# Substitutions at the interface of a nanobody with a DUF4258 domain-containing protein

The target is a DUF4258 domain-containing protein from Terriglobia.

Target sequence: MNRRLSKQEAQKLLRYCAENGVVEPHPHFLSALRDDGLDLLDAMPVLKSGIVYDEPEFDVRFRQWRYKVEGKESGGRWLMIVFTFRADDETLLITAYLKAAGGRRG

Starting nanobody (VHH), numbered sequentially along the chain: QVQLVESGGGLVQAGGSLRLSCAASGSNVIIENMGWYRQAPGKQRDFLAVIEYEGDTIYADSVKGRFTISRDNAKNTAYLQMNSLKVEDTAVYYCAAVARDDPFKAYWGQGTQVTVSS

The two are predicted to dock like this:
Amino acid sequence: MNRRLSKQEAQKLLRYCAENGVVEPHPHFLSALRDDGLDLLDAMPVLKSGIVYDEPEFDVRFRQWRYKVEGKESGGRWLMIVFTFRADDETLLITAYLKAAGGRRG
Amino acid sequence: QVQLVESGGGLVQAGGSLRLSCAASGSNVIIENMGWYRQAPGKQRDFLAVIEYEGDTIYADSVKGRFTISRDNAKNTAYLQMNSLKVEDTAVYYCAAVARDDPFKAYWGQGTQVTVSS
Repeated sequence: MNRRLSKQEAQKLLRYCAENGVVEPHPHFLSALRDDGLDLLDAMPVLKSGIVYDEPEFDVRFRQWRYKVEGKESGGRWLMIVFTFRADDETLLITAYLKAAGGRRG
Repeated sequence: QVQLVESGGGLVQAGGSLRLSCAASGSNVIIENMGWYRQAPGKQRDFLAVIEYEGDTIYADSVKGRFTISRDNAKNTAYLQMNSLKVEDTAVYYCAAVARDDPFKAYWGQGTQVTVSS
């Protein structure tokens, strides 16, 4: 999907993908979670309930707009997830990292 | 390892044109995607255009119709033709590329300055 979504559209579509669509974790995403002692199940609350604060960036690797969602993973730490959409019902999870503190940015 | 070298930046009057080049070297691999970004002082880096190996392109709305991306696969080189330049186009222009054999590694050039004077 080449269309740039708003932050709110991306947040809603990500939730839809997590609840009703396809969530495709890239091997790099899984490796990044494993380095922090996490797995995909730990990340699912962030996909379903997280907030997209940042404006999208275009990713030359995928020729797609990418987004960031953040929220508490199942163990309570703040997790940032970088993702893109392959289709209206399919998200690709690119990478993740823990944040020292969660927060809102304008 | 891939190294990117931008060239063609400089000072130009508003309404003028420049052609930027980005040469990829240091690897005997296919460069799948090549793109251009720019960053003005105090602003976030902006996407401009991307071209894939077989020629398909995507442009940012802000430059569509004024900028044209192209590539020469034999030289592993991408070009950005910039026409009808405005003072607002003043920025450092960066090339980015992705090799086919490592699609999660993006390479970046060091940038070339474009200054558009009124």

All structures and effects on binding described here are computed, not measured.

## CDR2 and CDR3 beside the target's arginines

Trial 1 substitutes E to D at position 52, in the binder's CDR2. The predicted verdict is improved binding. Both side chains rest against target R63, but in the variant binder D56 also forms a backbone hydrogen bond to that arginine. The shorter acid may let the loop settle closer while keeping a complementary charge. D52 is carried forward into the running best.

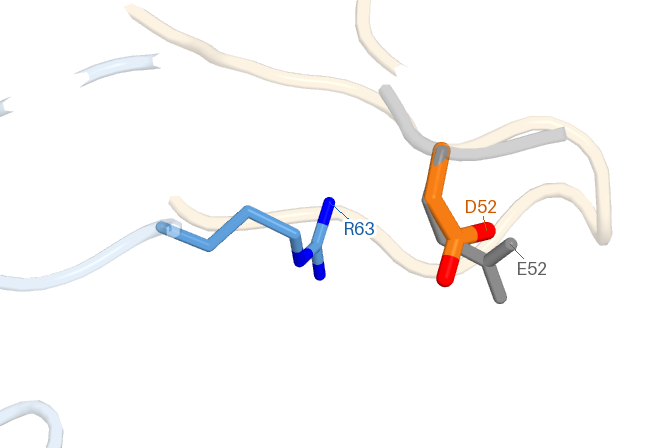
E to D at position 52 beside target R63, with the old side chain in gray, the new one in orange and the target in blue. The close-ups each come from a single predicted structure, whose polar contacts are dashed; the text follows the consensus of the predictions, so the two can differ.

Trial 2 substitutes K to S at position 105, in CDR3. The binder bearing it is predicted to stick to the target about as well as the running best. Lysine and serine each only graze target R61, which may be why losing length and positive charge matters little here. K105 is retained.

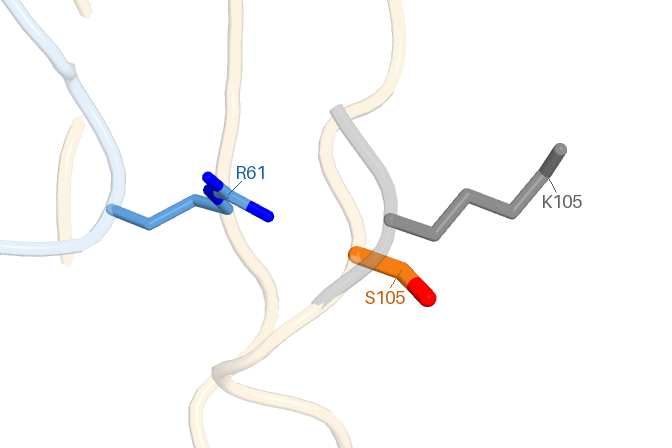
K to S at position 105, with target R61.

## The CDRs along target F58 to R63

Trial 3 combines G to Y at position 35, in CDR1, with P to T at position 103, in CDR3. The prediction for this variant is a greatly impaired binder, and it is set aside. In the running best, binder G35 brushes target V60 and binder P103 brushes target R61. The variant cannot be placed reliably. Tyrosine may crowd the interface, or losing proline may loosen CDR3, but the effects cannot be separated.

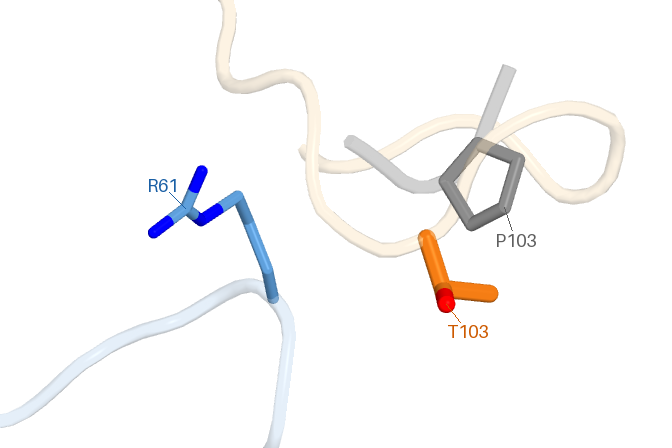
P to T at position 103, overlaid on the earlier pose, with target R61.

Trial 4 pairs D to E at position 52 with F to N at position 104, in CDR3. The computed verdict is reduced binding, and neither is kept. Binder F104 lies against target H26, H28 and F62, with a backbone hydrogen bond to R61; the variant's contacts are uncertain. Asparagine is a poor replacement for a ring among aromatic neighbours, but undoing the first substitution could also account for the loss.

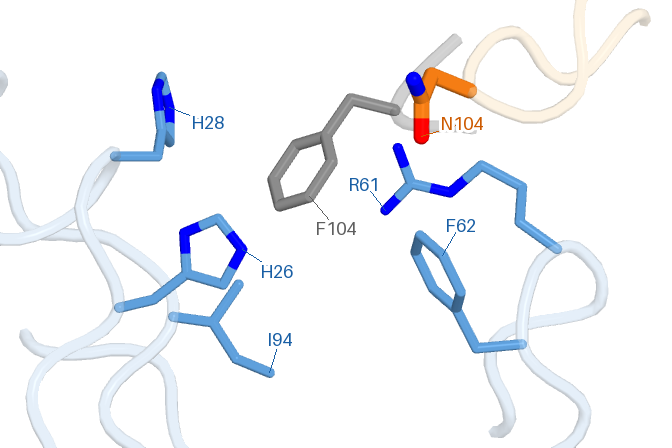
F to N at position 104, with target H26, H28, R61, F62 and I94.

Trial 5 makes N to F at position 33, in CDR1, and F to T at position 104. This binder is expected to hold the target far less well than the running best, which stands. Binder N33 hydrogen bonds to the backbone of target V60 and leans on R63. The variant has no dependable pose. It gives up both the amide at 33 and the ring at 104, and either loss could matter.

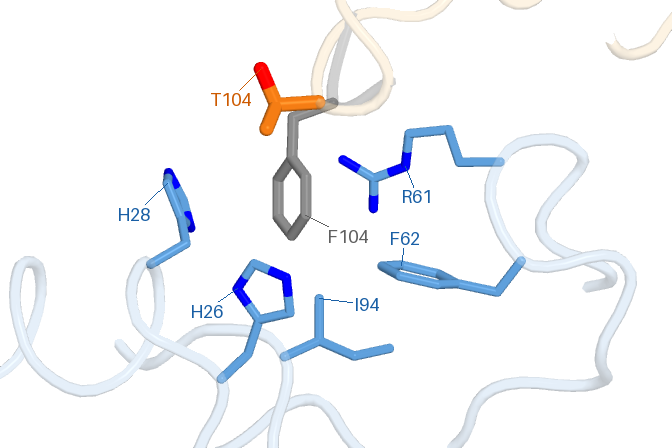
F to T at position 104, overlaid on the earlier pose, with target H26, H28, R61, F62 and I94.

Trial 6 introduces N to P at position 33 and V to P at position 50, in CDR2. The variant is modelled as a severely impaired binder and is dropped. Beforehand, binder N33 engages target V60 and R63, and binder V50 meets target F58; afterwards, no placement is convincing. Proline cannot donate a hydrogen bond and constrains the backbone, so either substitution might distort the binding surface.

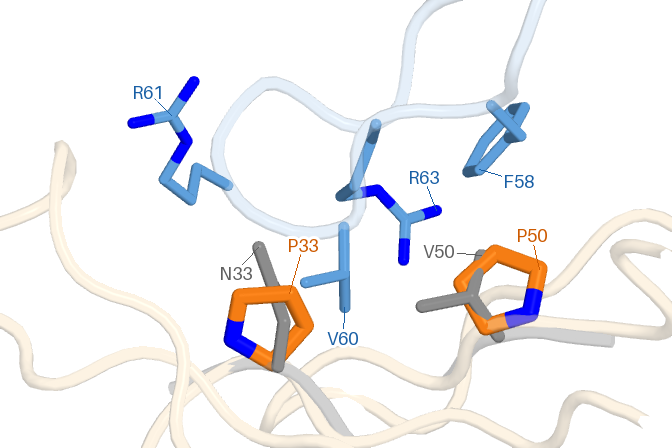
N to P at position 33 and V to P at position 50, overlaid on the earlier pose, with target F58, V60, R61 and R63.

Trial 7 substitutes V to D at position 98, in CDR3. The predicted verdict is greatly reduced binding, so valine stays. Binder V98 sits against target V60 and R61, whereas the aspartate variant lacks a reliable pose. Despite the nearby arginine, this site appears to favor nonpolar contact, perhaps because burying a carboxylate costs more than the attraction repays.

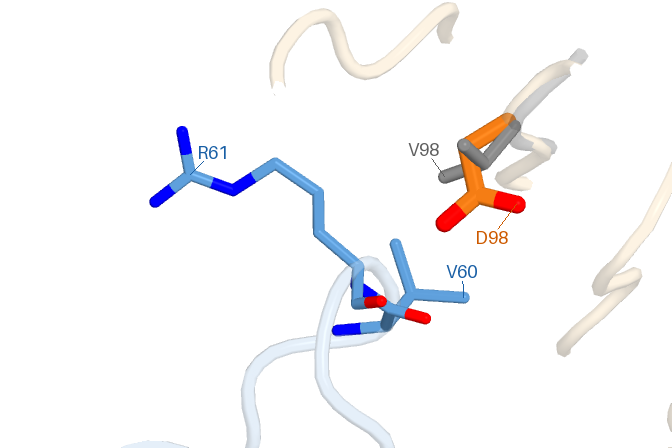
V to D at position 98, overlaid on the earlier pose, with target V60 and R61.

## CDR1 near target V60

Trial 8 substitutes N to E at position 33. The binder bearing it is predicted to stick far worse than the running best and is not kept. Its contacts cannot be assigned with confidence. Asparagine can donate a hydrogen bond to the backbone of target V60, while the longer, charged glutamate normally only accepts such bonds, which plausibly explains the loss.

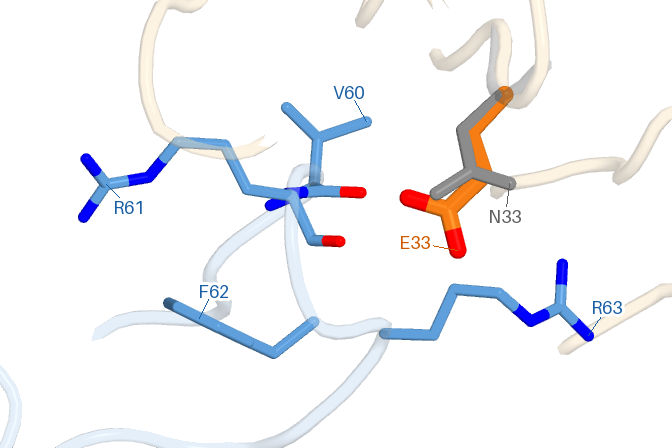
N to E at position 33, overlaid on the earlier pose, with target V60, R61, F62 and R63.

Trial 9 substitutes G to D at position 35. The computed result is a greatly impaired binder, and glycine remains. The light contact of binder G35 with target V60 gives way to an uncertain pose. Aspartate adds both volume and charge beside a nonpolar residue, and either may be unfavorable.

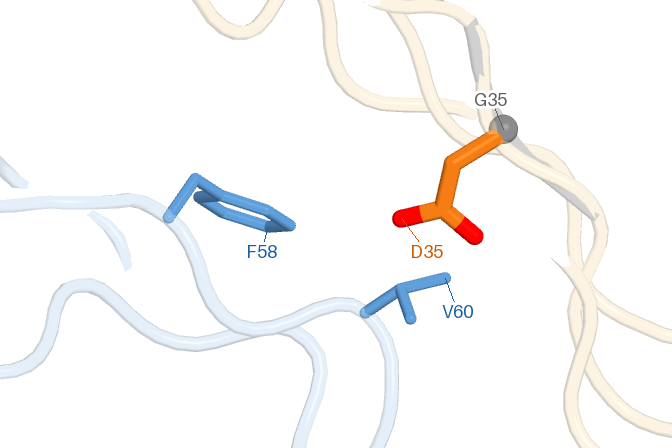
G to D at position 35, overlaid on the earlier pose, with target F58 and V60.

Trial 10 substitutes G to L at position 35. The modelled verdict is greatly reduced binding, and glycine again remains. Leucine would suit target V60 chemically, yet no trustworthy pose emerges. Since variants with aromatic, acidic and aliphatic residues here all fare badly, lack of room is the simplest inference, although glycine may also matter to the binder's own shape.

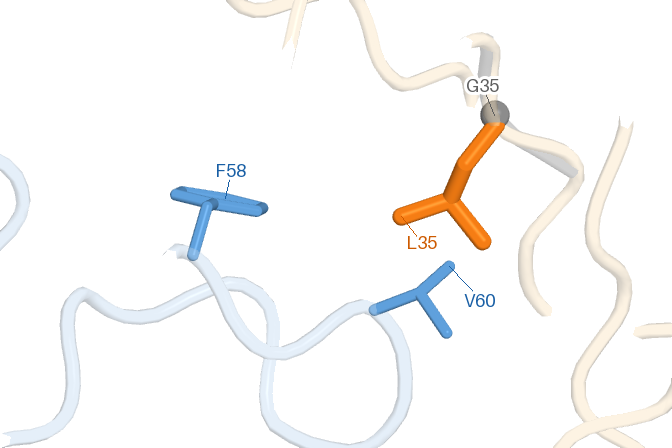
G to L at position 35, overlaid on the earlier pose, with target F58 and V60.

## CDR2 near target F58 and R63

Trial 11 substitutes T to V at position 57. The prediction is an impaired binder, so threonine is retained. Binder T57 only skims target R63, and the variant's placement is unclear. Valine replaces a hydroxyl with a methyl group at nearly the same size. The contacts do not explain this loss.

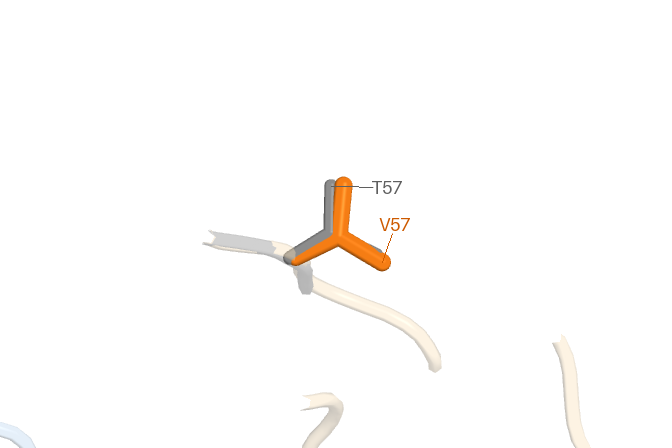
T to V at position 57, overlaid on the earlier pose, with no target residue close enough to draw.

Trial 12 substitutes I to V at position 58. This binder is expected to stick worse than the running best and is set aside. Binder I58 lies against both target F58 and R63. The variant's contacts are uncertain, but valine, one carbon smaller, may fill the space between them less well.

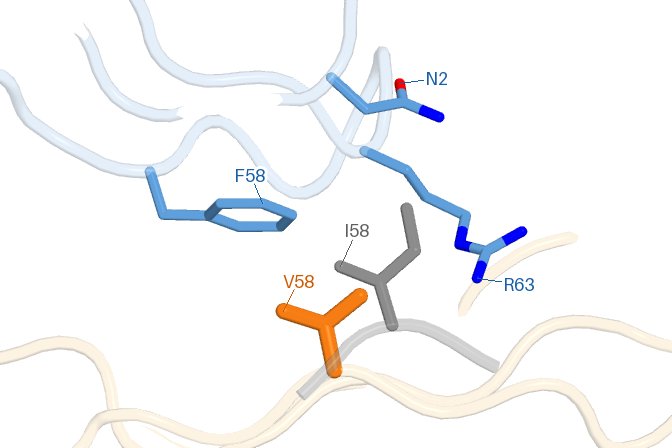
I to V at position 58, with target N2, F58 and R63.

## CDR3 around target R61

Trial 13 combines V to E at position 98 with F to D at position 104. The predicted verdict is greatly reduced binding, and neither is kept. Acids replace the valine against target V60 and R61 and the ring against target H26, H28 and F62, leaving no reliable pose. Loss of nonpolar contact is a likely cause, though each substitution's share is unknown.

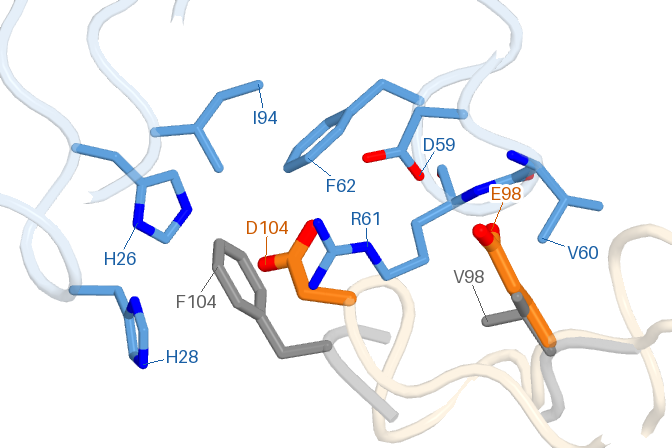
V to E at position 98 and F to D at position 104, overlaid on the earlier pose, with target H26, H28, D59 to F62 and I94.

Trial 14 substitutes A to V at position 106. The binder bearing it is predicted to stick far better than the running best. Alanine contacts target R61, whereas valine reaches V60 as well, and binder F104 now also presses against R61. The branched side chain probably fills spare room and helps CDR3 close around the arginine. This variant becomes the running best.

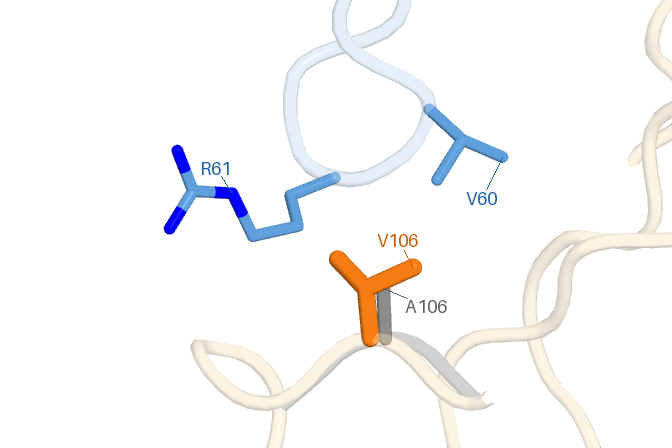
A to V at position 106, with target V60 and R61.

Trial 15 substitutes F to D at position 104 alone. The variant is modelled as an impaired binder, and phenylalanine stays. The backbone hydrogen bond to target R61 survives, but packing against target H26, H28, R61, F62 and I94 disappears. A new contact between binder V50 and target R63 does not make up the difference, suggesting that the ring itself contributes.

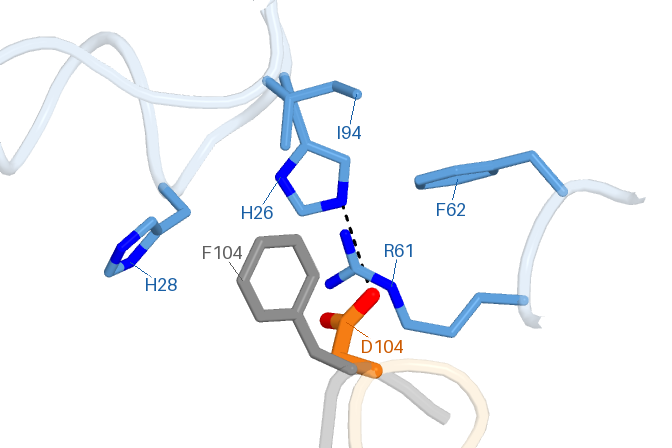
F to D at position 104, with target H26, H28, R61, F62 and I94.

Trial 16 pairs D to E at position 101 with V to E at position 106. The computed verdict is improved binding. Position 101 has no persistent target contact in either form. Binder E106 stays against target R61 and forms salt bridges with R61 and R66, despite lying near the like charge of target D59. Target V60 loses contact with binder positions 98 and 106 but gains packing from binder N33 and A96. The salt bridges plausibly outweigh the repulsion, although neither substitution is tested alone. Both enter the running best.

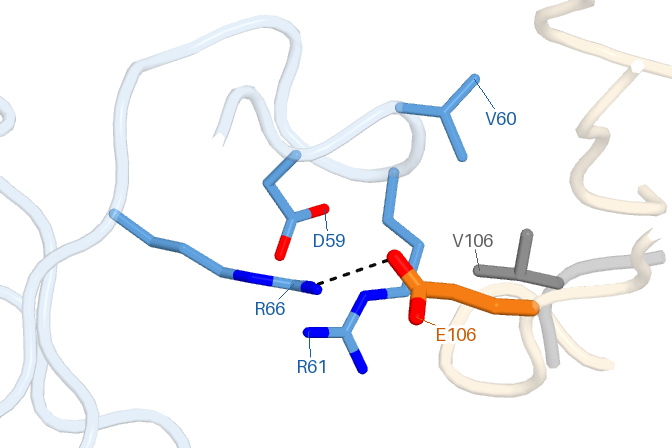
V to E at position 106, with target D59, V60, R61 and R66.

## Polar contacts with target V60 to R66

Trial 17 substitutes N to D at position 33. This binder is predicted to hold far less well than the running best, so asparagine stays. Binder N33 now hydrogen bonds to the backbone of target V60 and R61 and rests on V60 and R63; the variant has no convincing pose. Aspartate is nearly the same shape, which points to the missing hydrogen bond donor or the added charge as the cause.

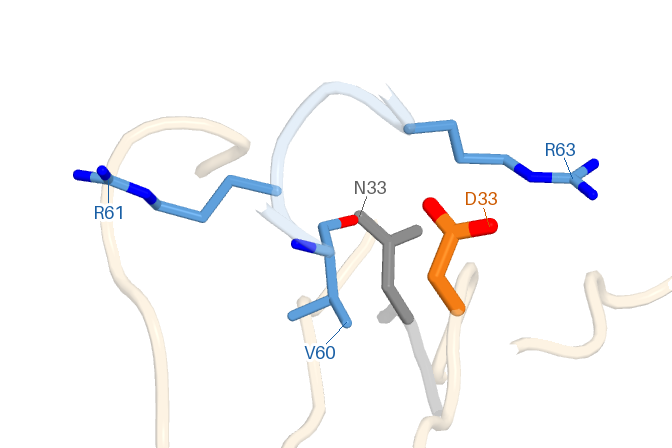
N to D at position 33, with target V60, R61 and R63.

Trial 18 combines D to K at position 52 with E to N at position 106. The prediction is a severely impaired binder, and neither substitution is kept. In the running best, binder D52 forms a salt bridge with target R63, as binder E106 does with target R61 and R66. The variant cannot be placed confidently. Lysine may repel R63 and neutral asparagine cannot form salt bridges, so both could contribute.

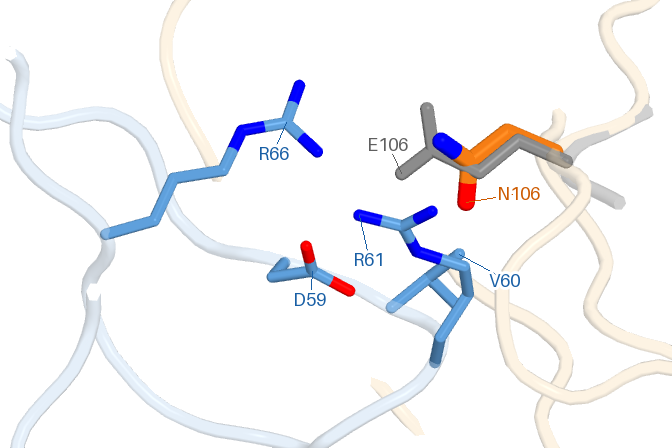
E to N at position 106, overlaid on the earlier pose, with target D59, V60, R61 and R66.

## The whole interface

The overall best design comes from trial 16 and differs from the start by E to D at position 52, D to E at position 101 and A to E at position 106. It is predicted to bind far better than the starting nanobody, and its interface is modelled with moderate confidence.

Final sequence: QVQLVESGGGLVQAGGSLRLSCAASGSNVIIENMGWYRQAPGKQRDFLAVIDYEGDTIYADSVKGRFTISRDNAKNTAYLQMNSLKVEDTAVYYCAAVAREDPFKEYWGQGTQVTVSS

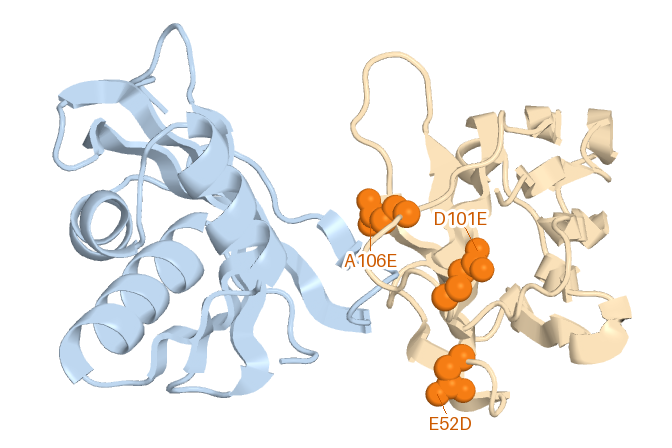
The final complex, with the target in pale blue, the binder in pale orange and side chains that differ from the start as orange spheres.

The predictions favor a binder that grips target F58 to R66 through backbone hydrogen bonds, nonpolar packing and selectively placed acids. The hydrogen bonds to the target backbone come from the neutral amide of binder N33, at V60 and R61, and from binder framework residue Y37, at F58. Packing comes from binder F47, V50 and I58 around target F58, binder A96 and V98 at target V60 and R61, and an aromatic ring at binder position 104 against target H26, H28, R61, F62 and I94. The roles of Y37, F47 and A96 rest on modelled contacts alone.

Acids are favored at binder position 52, where aspartate suits target R63 better than glutamate does, and at position 106 beside target R61 and R66. There valine is much better than alanine, and glutamate, accompanied by E101, is better still. Nearby arginines do not make acids welcome everywhere: the predictions disfavor them at binder positions 33, 35, 98 and 104. They also argue against enlarging G35, replacing T57 or I58 with valine, and giving up the acids at 52 and 106 together.